Engineer: The site centres on a loop lysine, set between a tyrosine and a proline, in a nuclear transport factor 2 family protein from Pseudomonadota.

Target: MTNFLSRWHKSIEDKIVDSTMMVDEVEFCSPLVYKPIIGVEMVTKYLIAANDVLNNPNFRYISEFTDQNKACLVFETKLDDIEVTGIDLIEWNDEEKMVKLSVFIRPFSALTKVGEHMSMKLNAMS

Starting antibody Fv: VH: QVQLQQSGAELVRPGTSVKVSCKASGYTLKFPYMQWIKQRPGQGLEWIGVILTHNGRTDYNANFKGKATLTADKSSSIVYMQLSSLTSDDSAVYFCARDDDDDDDALKYWGQGTTLTVSS VL: DVVMTQTPLSLPVSLGDQASISCSSSQSVYNMILGNMLHWYLQKPGQSPKLLIYKASNRDSGVPDRFSGSGSGTYFTLKISRVEAEDLGVYFCSQDFQLPLTFGGGTKLEIK

Numbering is sequential along each chain. HC and LC mark the antibody's heavy and light chains; unmarked residues are the target's.

Analyst: Every structure and outcome here is computed, not measured.

Engineer: First, HC His54Asn + HC Arg57Asp + LC Asp96Met. In CDR-H2, the histidine rests on Glu25 and Ile38, and the arginine pairs with Glu27 near Lys100. The aspartate grazes Tyr34. Is predicted binding better?

Analyst: No, worse. The asparagine only brushes Glu25, the salt bridge disappears, and the methionine adds little. An acid probably suits Glu27 poorly.

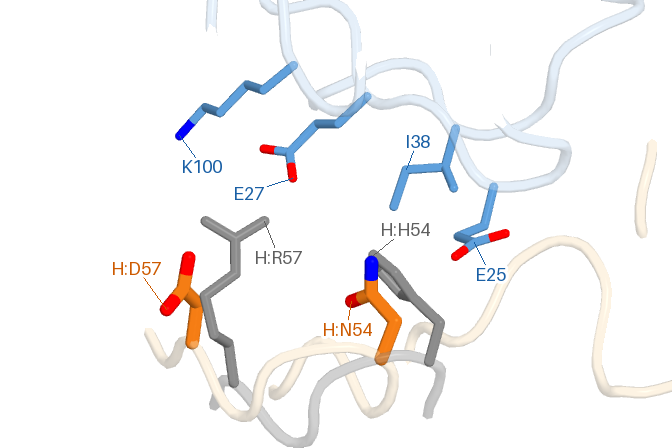
HC His54Asn + HC Arg57Asp near Glu25, Glu27, Ile38 and Lys100, with old side chains gray, new ones orange and target residues blue. Only one of the repeated predictions is pictured each time, with dashes for its possible hydrogen bonds; the text goes by what most predictions agree on, which may be fewer bonds.

Engineer: Take HC Lys30Glu + LC Ile33Asp. The lysine skims Asp24 and Glu25; the CDR-L1 isoleucine nestles among Leu32, Val33, Tyr46, Gly115, Met118 and Ser119. I claim stronger predicted binding. Agree?

Analyst: Disagree; it is predicted to be far weaker, with no reliable placement. Acid beside acids and charge in a greasy pocket are both plausible causes.

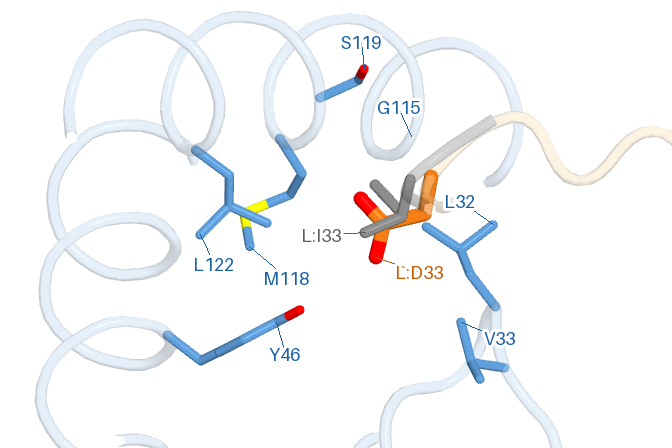
LC Ile33Asp amid Leu32, Val33, Tyr46 and Met118.

Engineer: Which way does modelled binding move with HC Asn55Arg + LC Met32His + LC Phe97Leu? The asparagine grazes Glu27 and the phenylalanine Tyr34. The methionine covers Leu32, Thr112, Gly115 and Glu116, its backbone hydrogen-bonding to Ser119.

Analyst: Sharply downward, and the binding geometry becomes uncertain. Polar histidine may be a poor cover for that helix face.

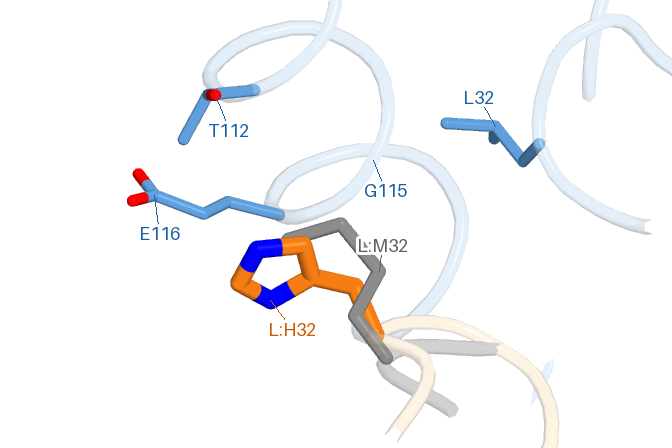
LC Met32His near Leu32, Thr112, Gly115 and Glu116.

Engineer: Would HC Pro32Val + LC Phe97Asp be expected to raise or lower binding? The CDR-H1 proline touches Ile38; the CDR-L3 phenylalanine just reaches Tyr34.

Analyst: Neither, most likely. The valine loses Ile38, HC Phe31 gains Gly39, and the aspartate stays peripheral. Both positions seem tolerant.

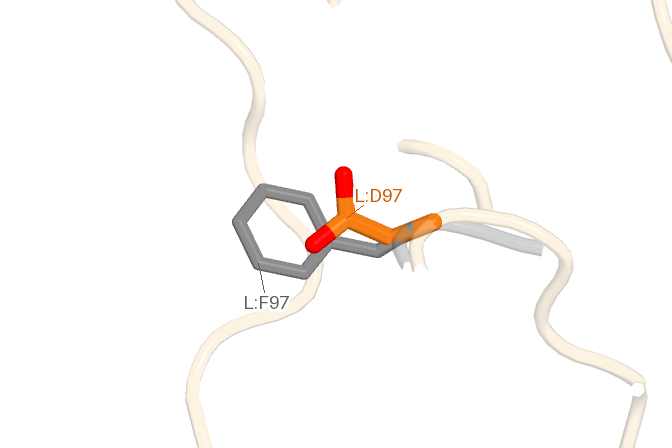
LC Phe97Asp, with no target residue near enough to draw.

Engineer: Might HC Lys30Thr + LC Asn31Ile + LC Gln98Glu be expected to bind more poorly? The asparagine hydrogen-bonds to Leu32's backbone; the lysine brushes Asp24 and Glu25, the glutamine Tyr34.

Analyst: Yes, much poorer binding is expected, without a trustworthy pose. Isoleucine's side chain cannot hydrogen-bond, which may contribute.

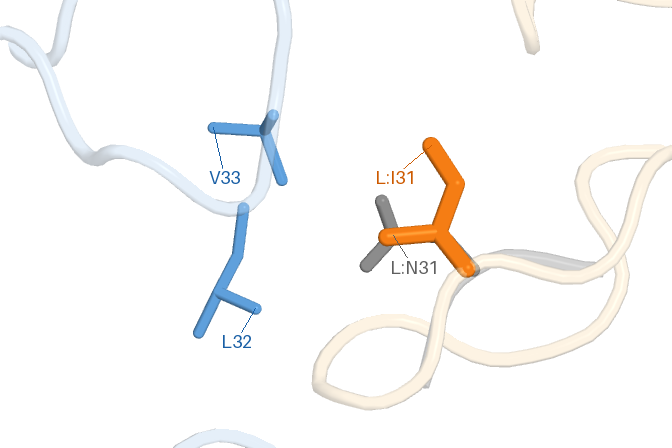
LC Asn31Ile beside Leu32 and Val33.

Engineer: Does HC Pro32Trp + LC Met32Asn improve predicted binding? These replace the proline on Ile38 and the methionine against the helix.

Analyst: No, it worsens. The tryptophan finds no lasting partner, the asparagine keeps only Gly115, and LC Ile33 loses Gly115 and Ser119. Thinner packing apparently outweighs a new hydrogen bond from HC Asp103 to Tyr46.

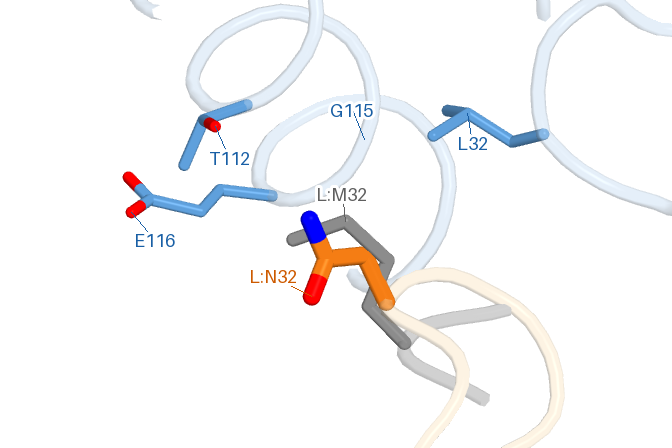
LC Met32Asn near Leu32, Thr112, Gly115 and Glu116.

Engineer: HC Asp103Phe + LC Met32Lys changes that methionine and a CDR-H3 aspartate lying on Met42. Suppose I call it a better predicted binder?

Analyst: The prediction disagrees: far worse, with no dependable docking. Lysine may dislike the partly nonpolar surface despite nearby Glu116, but the phenylalanine could equally be responsible.

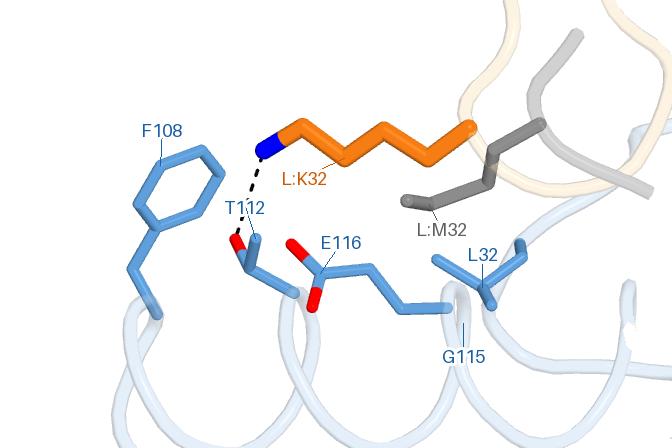
LC Met32Lys near Leu32, Phe108, Thr112 and Glu116.

Engineer: Where does LC Ile33Val + LC Leu34Gly send predicted binding? The isoleucine occupies the pocket, and the leucine leans on Val33.

Analyst: Downward. Valine reaches only Leu32 and Val33, and glycine holds nothing. Shorter side chains likely leave the pocket underfilled.

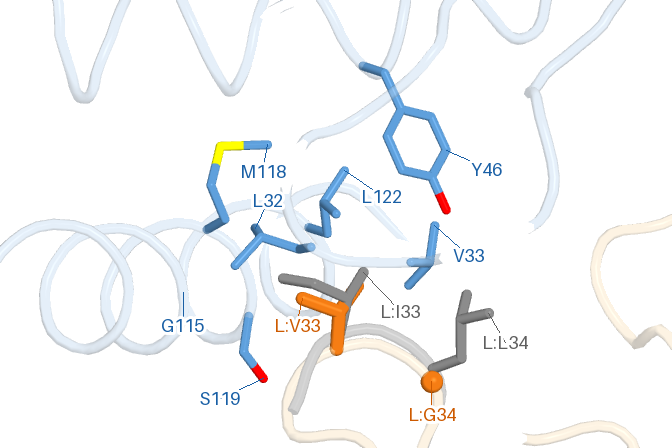
LC Ile33Val + LC Leu34Gly by Leu32, Val33, Tyr46 and Met118.

Engineer: Should HC Tyr33Glu + LC Asn31Asp raise or lower computed binding? The CDR-H1 tyrosine lies against Lys35 and Ile38 and hydrogen-bonds to Pro36's backbone; the asparagine bonds to Leu32's.

Analyst: Lower it greatly, by prediction, leaving no convincing arrangement. Glutamate sacrifices nonpolar surface, and aspartate cannot donate a side-chain hydrogen bond. Either could matter.

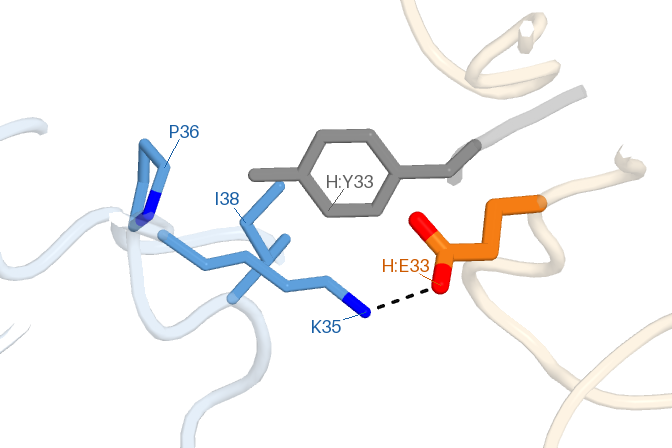
HC Tyr33Glu near Lys35, Pro36 and Ile38.

Engineer: Might HC Asp104Tyr + LC Ile33Met weaken predicted binding? The CDR-H3 aspartate has no stable partner; the isoleucine is the pocket residue.

Analyst: No, it is expected to bind better, and becomes the current lead. The tyrosine lies against Lys35, with a backbone hydrogen bond. The methionine reaches Leu122 and forms the backbone bond to Ser119 that LC Met32 relinquishes. Better filling at either site could explain it.

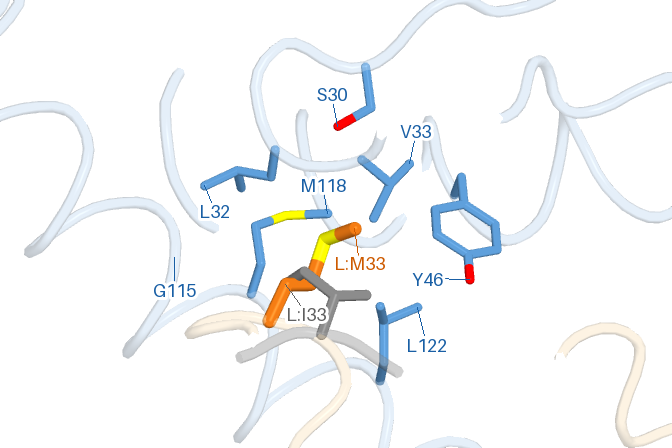
LC Ile33Met amid Leu32, Tyr46, Met118 and Leu122.

Engineer: On that lead, is HC Tyr33Trp + HC Asp102Ser + LC Leu99Glu predicted to bind better? The tyrosine contacts Lys35, Pro36 and Ile38, the aspartate nothing consistently, and the leucine Tyr34.

Analyst: Yes, in the prediction, so all three carry forward. Tryptophan lies on Lys35 and Pro36, serine grazes Lys35, and glutamate retains Tyr34. HC Arg57 no longer crowds the like-charged Lys100, but the contacts offer no clear explanation.

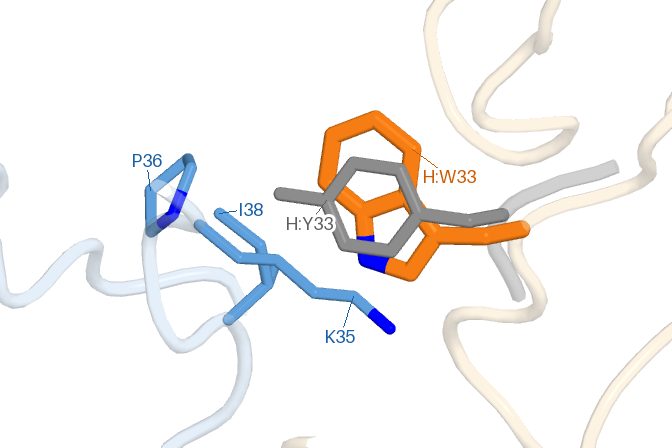
HC Tyr33Trp beside Lys35, Pro36 and Ile38.

Engineer: Consider HC Phe31Ile + HC Asp99Glu + LC Met33Ile. The phenylalanine now spans Asp24, Glu25, Ile38 and Gly39, the aspartate pairs with Lys35, and the methionine extends to Leu122. I propose this beats the current lead. Agreed?

Analyst: No; predicted binding is far worse. Glutamate keeps the salt bridge, but HC Ile31 disengages and LC Ile33 misses Leu122. HC Lys30's bridge to Asp24 and HC Asp105's to Lys35 also go, as does HC Asp103's bond to Tyr46. The damage seems widespread.

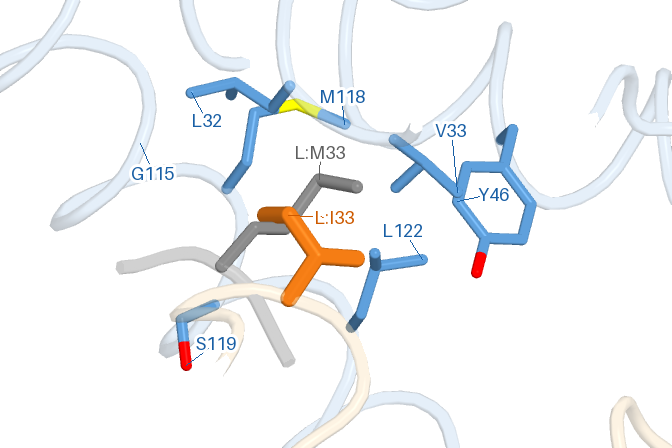
LC Met33Ile amid Leu32, Tyr46, Met118 and Leu122.

Engineer: Which direction for HC Phe31Tyr + HC Asp101Asn + LC Leu101Ile? Besides that phenylalanine on the Asp24 to Gly39 patch, these replace glancing contacts with Met42 and Tyr34, respectively.

Analyst: Modelled binding falls. The tyrosine loses the patch, HC Lys30 releases Asp24, and the other swaps remain marginal. Even an added hydroxyl may disturb the ring's fit.

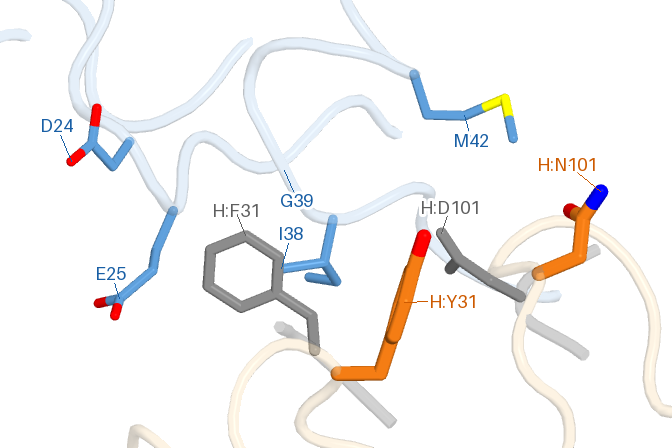
HC Phe31Tyr + HC Asp101Asn near Asp24, Glu25, Ile38, Gly39 and Met42.

Engineer: Would HC Phe31Lys + LC Met33Val, replacing the same ring and the pocket methionine, raise or lower expected binding?

Analyst: Lower it substantially. The lysine sits near Lys35, probably repelling it, valine reaches only Leu32 and Val33, and the Asp24 bridge breaks. Both nonpolar anchors appear compromised.

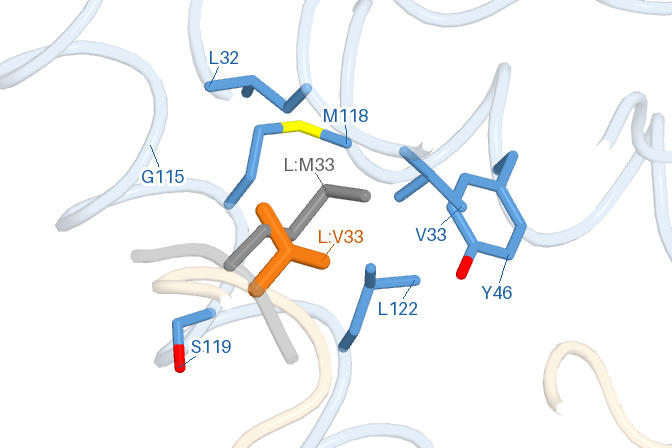
LC Met33Val by Leu32, Val33, Tyr46 and Met118.

Engineer: Might HC Trp33Ile + HC Asp101Gln + LC Met32Ile be predicted to bind more poorly? The tryptophan covers Lys35 and Pro36, the aspartate skims Met42, and the methionine touches Leu32, Thr112 and Gly115.

Analyst: No, stronger binding is expected, making this the current lead. HC Ile33 meets Lys35 and Ile38, LC Ile32 meets Gly115 and Glu116, and the glutamine stays marginal. HC His54 gains Ile38 and a hydrogen bond to Glu27, though HC Asp105 lets go of Lys35. Compact nonpolar side chains may let the loops settle, but no swap is isolated.

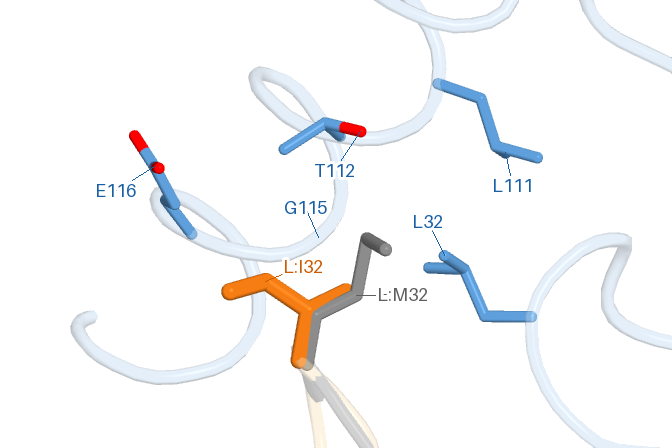
LC Met32Ile near Leu32, Thr112, Gly115 and Glu116.

Engineer: Which design is best overall?

Analyst: That last one, predicted to bind far better than the start, with a confidently modelled interface. It carries HC Tyr33Ile + HC Asp101Gln + HC Asp102Ser + HC Asp104Tyr + LC Met32Ile + LC Ile33Met + LC Leu99Glu.

Final sequence: VH: QVQLQQSGAELVRPGTSVKVSCKASGYTLKFPIMQWIKQRPGQGLEWIGVILTHNGRTDYNANFKGKATLTADKSSSIVYMQLSSLTSDDSAVYFCARDDQSDYDALKYWGQGTTLTVSS VL: DVVMTQTPLSLPVSLGDQASISCSSSQSVYNIMLGNMLHWYLQKPGQSPKLLIYKASNRDSGVPDRFSGSGSGTYFTLKISRVEAEDLGVYFCSQDFQEPLTFGGGTKLEIK

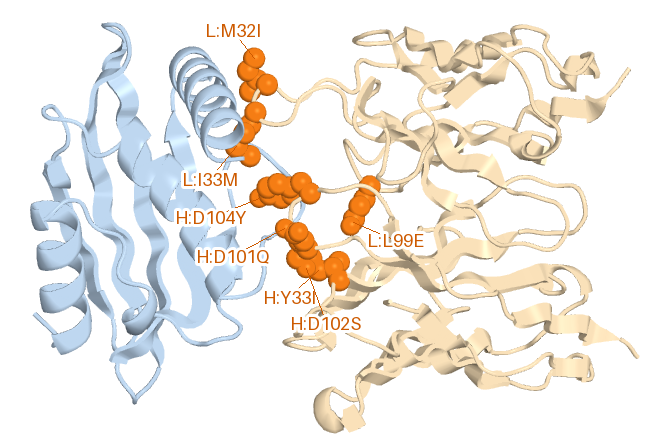
The final complex, target pale blue and binder pale orange, with side chains changed from the start as orange spheres.

Engineer: What does this target want?

Analyst: The predictions favor surrounding Lys35 with an acid at HC 99, tyrosine at HC 104 and a hydrophobic side chain at HC 33. They favor long, flexible methionine at LC 33, reaching Met118 and Leu122, a nonpolar LC 32 against the helix, and LC Asn31 bonding to Leu32's backbone.

HC Phe31 covers the Ile38 patch, while HC Lys30, HC His54 and HC Arg57 complement the acids Asp24, Glu25 and Glu27. HC Asp103 engages Lys45 and Tyr46.

Because the swaps come in groups, individual effects remain inferences. Still, the predictions argue against short or charged residues at LC 33, polar ones at LC 32, acids facing the target's acids, and replacing HC Phe31 or LC Asn31.